# Redesigning a minibinder against PqqD

The target is coenzyme PQQ synthesis protein D (PqqD) from Actinomycetes.

Target sequence: MRVHASPGVSAAILADGSLVLTSELTGSNYQYSSVNAAMWIALRQHGGDCDAAANMLAVVWGADPVNARADMEMWAEELCDAGLVHIGC

Starting binder sequence: NERKEELIKEFKEVVKEKYEKEYEEIAEKNDGGGSSYDRIRNIYVFMMDAADVIVEMILEQNLSDEQEEKKIAAIPNMFYAVLKKKRQ

Structure prediction before any mutation:
Amino acid sequence: MRVHASPGVSAAILADGSLVLTSELTGSNYQYSSVNAAMWIALRQHGGDCDAAANMLAVVWGADPVNARADMEMWAEELCDAGLVHIGC
Amino acid sequence: NERKEELIKEFKEVVKEKYEKEYEEIAEKNDGGGSSYDRIRNIYVFMMDAADVIVEMILEQNLSDEQEEKKIAAIPNMFYAVLKKKRQ
């Protein structure tokens, strides 16, 4: 699974570590937790590769890689449903 | 570009300083296992590897230099704070 920001989407990390995704095309503004900010950074670091990003985060948090991949994919699908990313769709 | 590389260097210095403080905290409590030291090291490695991406995201916001420096200081603290909240 590869995940890329949809056209017109921008990302900001706030001072409290939360992630804000804004779509200029839809006018939507979504705020996510610092855990999601780490996911976004890891995805961008790995060219949108969910498996590589999730494996990196599993090491960082000391978490089960299977669970980390499931969380990443669930969040990526939420972002896709919101029009913020595209998933090889 | 020169500003991006300057911010990356500063970000890495902040990450190193925060890592050293976290290391000292575990050592002072004398109840850190090997996994506690591994976790703070793994966060250090993540942020050092992702420094380019994090600085790029900051620069894309078109902030003042002062606001950029504020985010450089805040982001490493945030990642280590998440680790502390997930501890049981």
């Amino acid at each position: 699974m590869r995940v890329h920001a949809s056209p017109g989407v921008s990302a900001a990390i706030l001072a409290d570590g939360s992630l804000v995704l804004t779509s200029e095309l839809t006018g939507s503004n979504y705020q996510y937790s610092s855990v999601n900010a780490a996911m976004w950074i890891a995805l961008r670091q790995h060219g949108g590769d969910c498996d590589a990003a999730a494996n990196m985060l599993a090491v960082v948090w000391g978490a089960d890689p299977v669970n980390a991949r499931a969380d990443m994919e669930m969040w990526a699908e939420e972002l896709c449903d919101a029009g913020l990313v595209h998933i090889g769709c | 570009n020169e500003r991006k590389e300057e911010l990356i260097k500063e970000f890495k210095e902040v990450v190193k300083e925060k890592y050293e403080k976290e290391y000292e905290e575990i050592a002072e409590k004398n109840d850190g296992g090997g996994s506690s030291y591994d976790r703070i090291r793994n966060i250090y490695v993540f942020m050092m590897d992702a420094a380019d991406v994090i600085v790029e995201m900051i620069l894309e916001q078109n902030l003042s230099d002062e606001q950029e420096e504020k985010k450089i200081a805040a982001i490493p603290n945030m990642f280590y704070a998440v680790l502390k909240k997930k501890r049981q």

All structures and effects on binding here are a prediction model's estimates, presumably reasonable but never measured.

## 1. M78Y

M78Y scores about level with the starting design, which remains the template. On binder helix 3, methionine lies against target G17, while tyrosine meets the neighboring loop residues A15 and D16. Exchanging one large side chain for another shifts the contact with no apparent benefit.

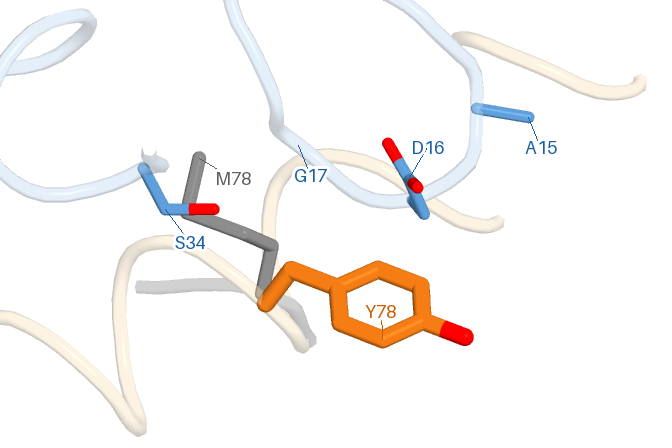
M78Y near target A15, D16 and G17, with the old side chain gray, the new one orange and target residues blue. Throughout, dashed lines are the polar contacts of just the one model drawn; the text follows the consensus of the predictions, so the two can differ.

## 2. M78A

M78A outperforms the template in silico and takes its place. Alanine touches target D16 instead of G17, and helix 2 gains contacts: binder I54 reaches target I13, binder M57 meets target A11, and binder Q61 hydrogen-bonds to that alanine's backbone. A small residue at 78 probably lets both helices settle closer to the target strand.

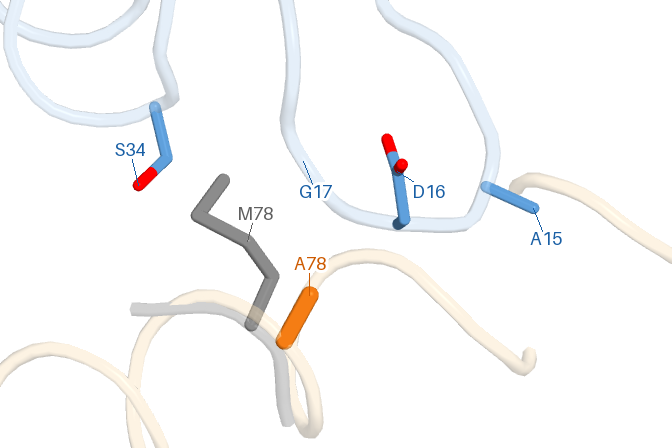
M78A beside target A15, D16, G17 and S34.

## 3. D49Y/A74W

The pair D49Y/A74W is computed to be unfavorable. On helix 2, tyrosine keeps the main-chain hydrogen bond from position 49 to target Q45 and adds packing against target Q45, H46 and M56. On helix 3, tryptophan only grazes target A15, where alanine sits snugly, and the recently gained I54 and Q61 contacts of the binder disappear. The bulky indole may push the strand away, though either change could be responsible.

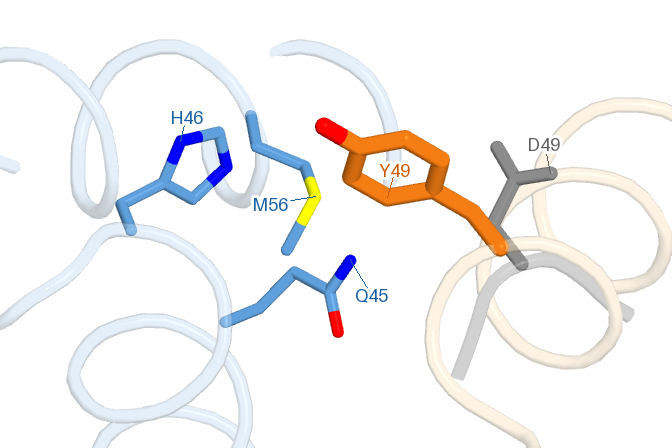
D49Y with target Q45, H46 and M56.

## 4. M57L

M57L makes little computed difference and is not kept. This helix 2 methionine spans target A11, I13 and W40. The shorter, branched leucine holds I13 but trades the other two for target R44, while binder I54 slips off I13. The gain and losses seem to cancel.

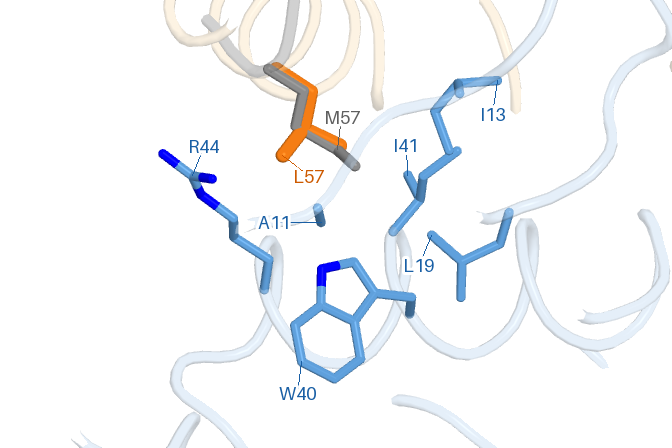
M57L among target A11, I13, W40 and R44.

## 5. Q61W

With Q61W, the variant scores below the template. Like glutamine, the tryptophan on helix 2 bonds to the backbone of target A11 and rests against A12, and it adds packing on target S10 and A11. These contacts do not explain the drop, but they show that covering more of the strand need not help.

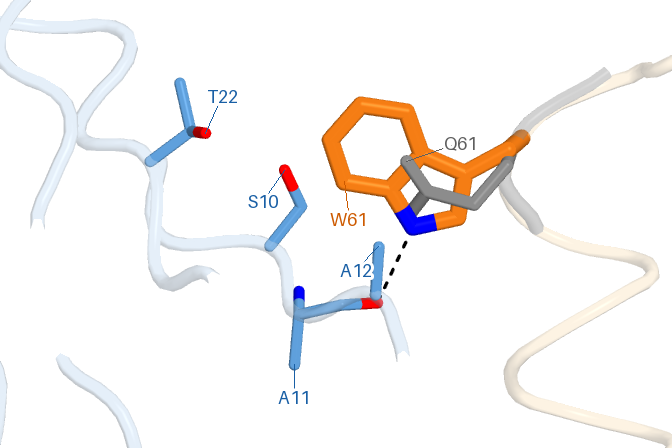
Q61W alongside target S10, A11 and A12.

## 6. I54V/A74L

I54V/A74L is roughly neutral in silico, so the template stands. Valine, one carbon smaller than isoleucine, keeps helix 2 in touch with target I41 but no longer reaches I13. Leucine at binder position 74 leans on target A15 as alanine does. Both positions appear to tolerate these aliphatic swaps, unless their effects offset each other.

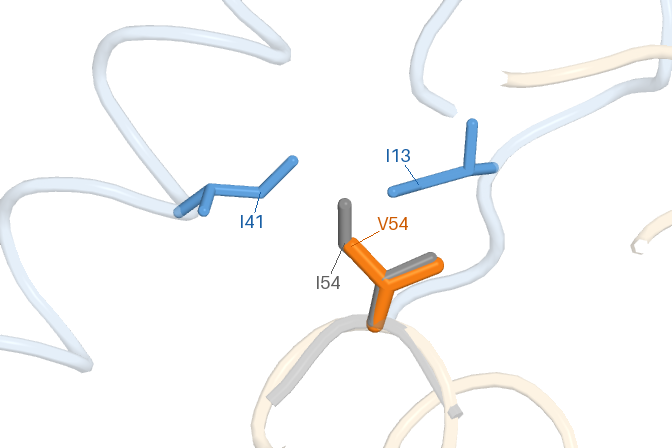
I54V next to target I13 and I41.

## 7. A74V/A78T

A74V/A78T scores on a par with the template, and both alanines stay. Threonine retains the contact with target D16 and adds a hydrogen bond to the backbone of target A15, which the valine merely brushes. Meanwhile, binder I54 leaves target I13 and binder Q61 loses its bond to target A11, so the new hydrogen bond may only compensate.

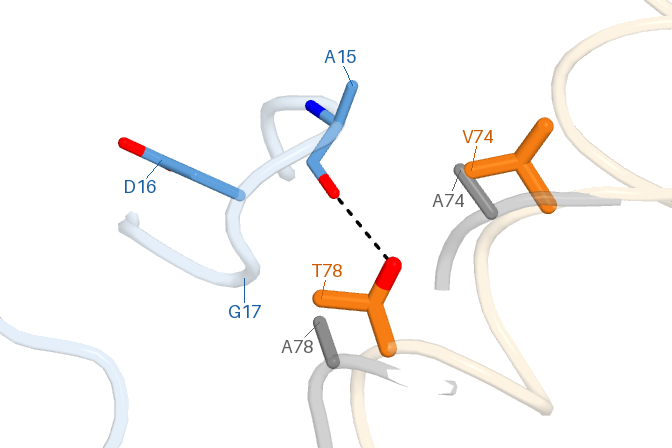
A74V and A78T by target A15, D16 and G17.

## 8. M57L/K86Y

Together, M57L/K86Y score above the template, and both are carried forward. In the loop after helix 3, lysine touches only target W61, whereas tyrosine covers both V35 and W61. Nearby, binder L83 shifts from target V60 to V35, and binder R87 forms a salt bridge with target D71. The leucine at 57 repeats the exchange that is neutral on its own, so the gain probably comes from tyrosine on this hydrophobic patch, although K86Y is not tested alone.

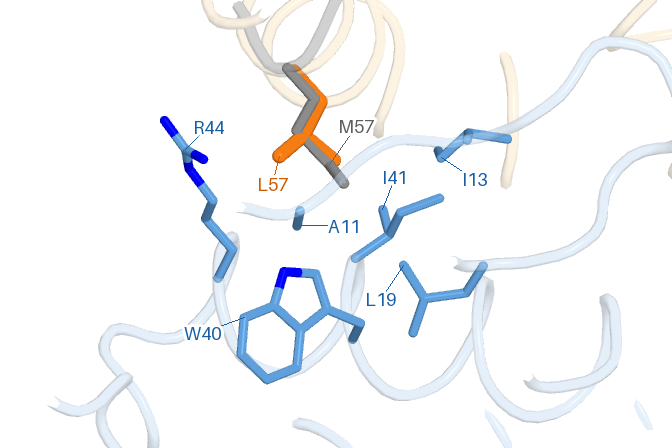
M57L with target A11, I13, W40 and R44.

## 9. L57N

L57N underperforms by a wide margin in silico. Asparagine still touches target I13 and bonds to the backbone of A11 and I13, but gives up leucine's packing on target R44. Helix 3 also loosens, with binder F79 losing target I13 and S34, and binder L83 losing target V35. The new hydrogen bonds presumably cannot repay the cost of burying an amide where methionine or leucine fits.

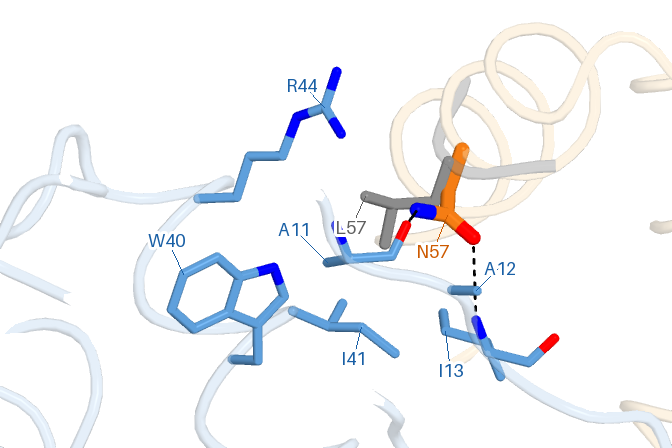
L57N near target A11, I13 and R44.

## 10. A78W/Y86F

A78W/Y86F is computed to be strongly unfavorable. Phenylalanine keeps tyrosine's partners, target V35 and W61. Tryptophan extends alanine's contact with target D16 to G17 and bonds to the A15 backbone, yet binder Q61, F79 and L83 lose target A11, I13 and V35, respectively. Bulk at 78 is the likelier cause, given alanine's earlier advantage over methionine, but the missing hydroxyl at 86 cannot be excluded.

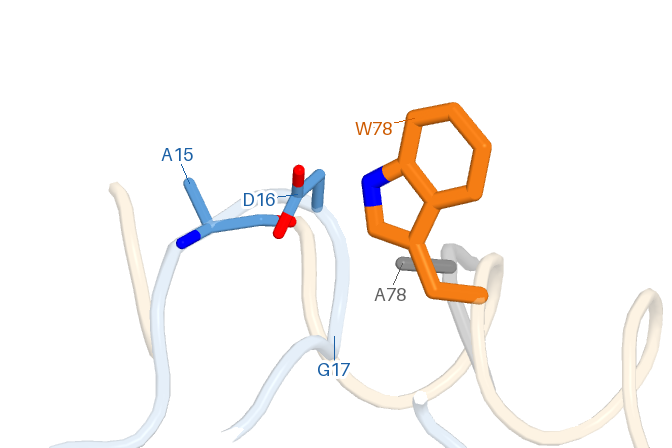
A78W beside target A15, D16 and G17.

## 11. I75Y/F79M

The I75Y/F79M variant scores far below the template. On helix 3, binder F79 bridges target I13 and G17 on one side and the helical S34, A37 and I41 on the other. Methionine only skims target A38 and I41. Tyrosine at 75 preserves the contact with target I13, but binder Q61, A74 and L83 each lose a partner, with L83 moving to target V60. Removing the central ring plausibly matters most, though the two changes are not separated.

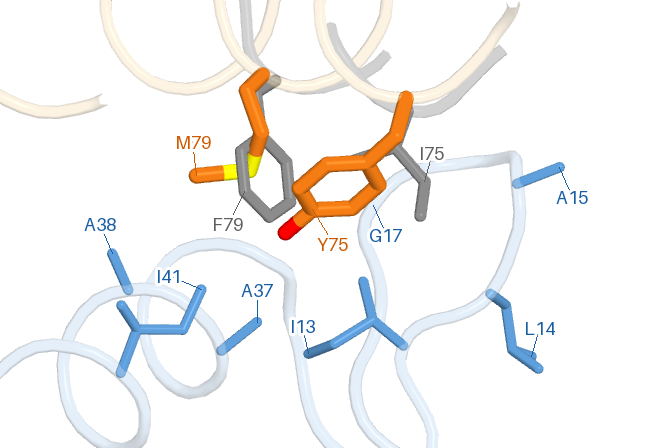
I75Y and F79M among target I13, A37, A38 and I41.

## 12. R39I/R87Y

R39I/R87Y underperforms the template in silico. Binder R39, on helix 2, bonds to the backbone of target V60 and W61 and lies against the tryptophan, while isoleucine finds no lasting partner. In the binder's terminal loop, tyrosine meets target W61 but forfeits the salt bridge to D71. New contacts from binder N42 and L83 apparently fail to make up for the two arginines.

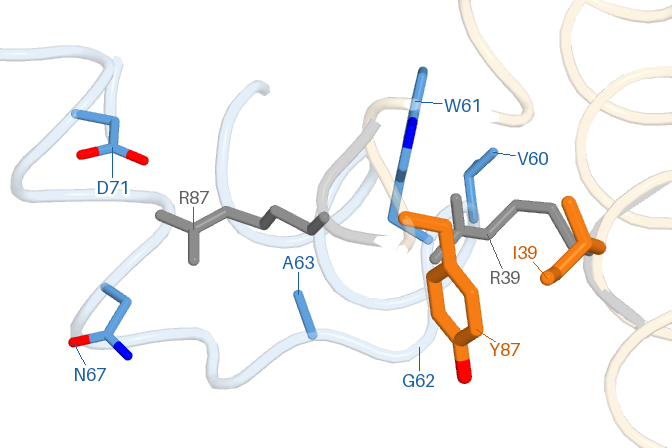
R39I and R87Y around target V60, W61 and D71.

## 13. Y86I

Y86I leaves the prediction essentially unchanged, and the template keeps its tyrosine. Isoleucine covers the same target residues, V35 and W61, although binder L83 loses touch with V35. Position 86 thus seems to need hydrophobic surface more than an aromatic ring or a hydroxyl.

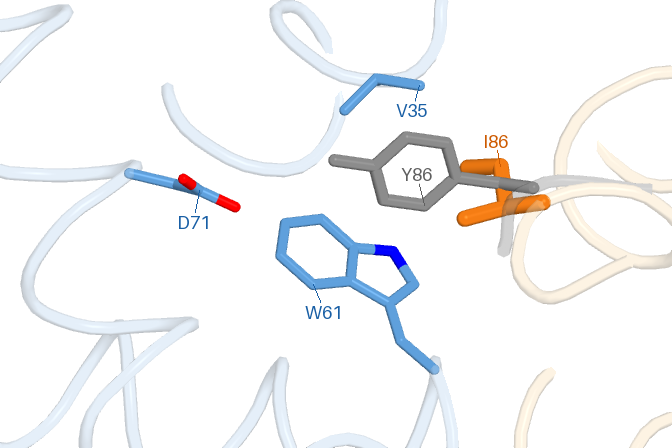
Y86I with target V35, W61 and D71.

## 14. R39T

On its own, R39T is computed to be unfavorable. Threonine makes no persistent target contact, so the backbone bonds to target V60 and W61 vanish. Binder R87 also loses its salt bridge, and binder F79 leaves target I13. This isolates the value of R39, whose long side chain probably anchors the binder to carbonyls at the end of the target helix.

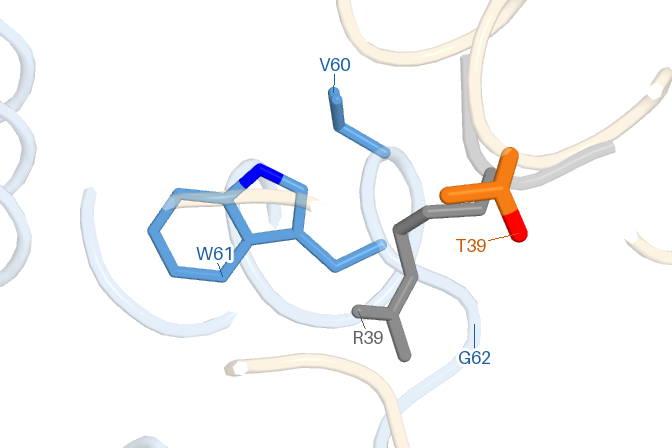
R39T near target V60, W61 and G62.

## 15. A50S

A50S scores above the template and is adopted. On helix 2, alanine rests against target Q45, while serine makes only glancing contact with target I41, Q45 and M56. Farther off, binder L83 picks up target W61. A subtle repositioning may be involved, but the local contacts offer no clear explanation.

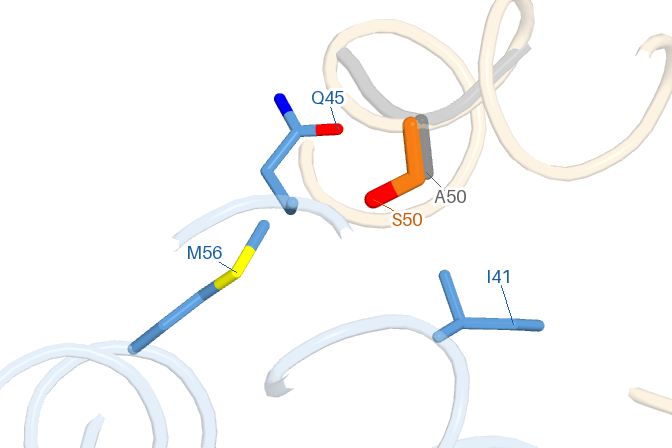
A50S beside target I41, Q45 and M56.

## 16. Q67E/F79L

In silico, Q67E/F79L underperforms the template. Position 67 on helix 3 has no stable target contact with either residue. Leucine at 79 retains only target I13 from phenylalanine's broad footprint. Helix 2 gains some packing, but binder L57 and E60 release target R44, and binder Q61 loses its backbone bond. This again points to the ring at 79, although the added charge could contribute.

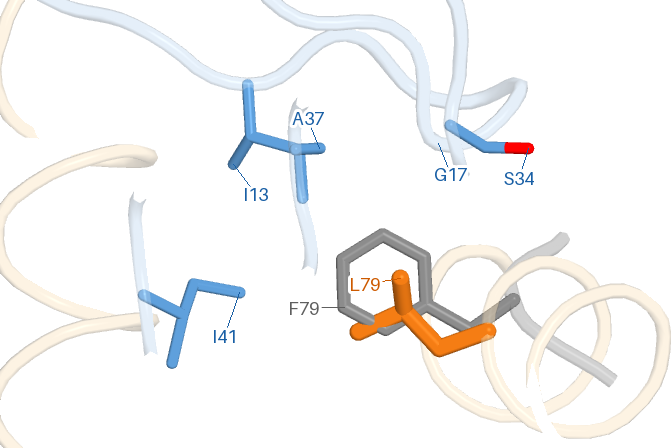
F79L among target I13, G17, S34, A37 and I41.

## 17. K71T/L83Q

K71T/L83Q, both on helix 3, scores below the template. Threonine touches target A15 but lacks lysine's hydrogen bond to the I13 backbone. Glutamine keeps target W61, abandons S34 and V35, and bonds to the V60 backbone, while binder R39 loses its hold on both V60 and W61. Glutamine may be displacing the arginine, but its effect cannot be separated from the loss of lysine.

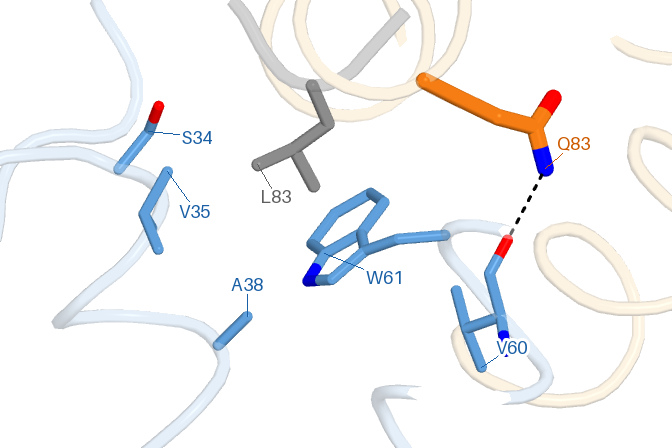
L83Q with target S34, V35, V60 and W61.

## The final design and what PqqD wants

The best design is variant 15, which carries A50S/M57L/M78A/K86Y. It scores far above the start, and its interface is predicted with confidence.

Final sequence: NERKEELIKEFKEVVKEKYEKEYEEIAEKNDGGGSSYDRIRNIYVFMMDSADVIVELILEQNLSDEQEEKKIAAIPNAFYAVLKKYRQ

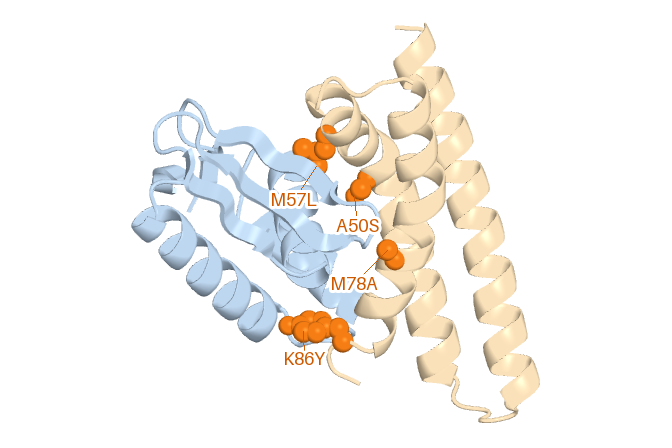
The final complex, with the target pale blue, the binder pale orange and side chains that differ from the start as orange spheres.

The predictions favor a hydrophobic center over target I13 and I41. The binder supplies it with phenylalanine at 79 and leucine or methionine at 57, supported by I54, I75 and the untested F46 and V53. Facing the target's A15–D16 loop, small residues are favored, especially alanine at 78. Target V35 and W61 are well served by leucine at binder position 83 and tyrosine or isoleucine at 86. Serine is preferred to alanine at 50, for unclear reasons.

Around this center, the modelled interface uses long polar side chains. Binder R39, Q61 and K71 bond to the target backbone, with the clearest evidence for R39. Binder E56 and E60 pair with target R44, and binder R87 with target D71.

The predictions argue against asparagine at 57, tryptophan at 61 and a short side chain at 39. Paired changes also cast doubt on tryptophan at 74 or 78 and on removing the ring at 79. Extra local contacts often bring no predicted benefit when established ones elsewhere are lost.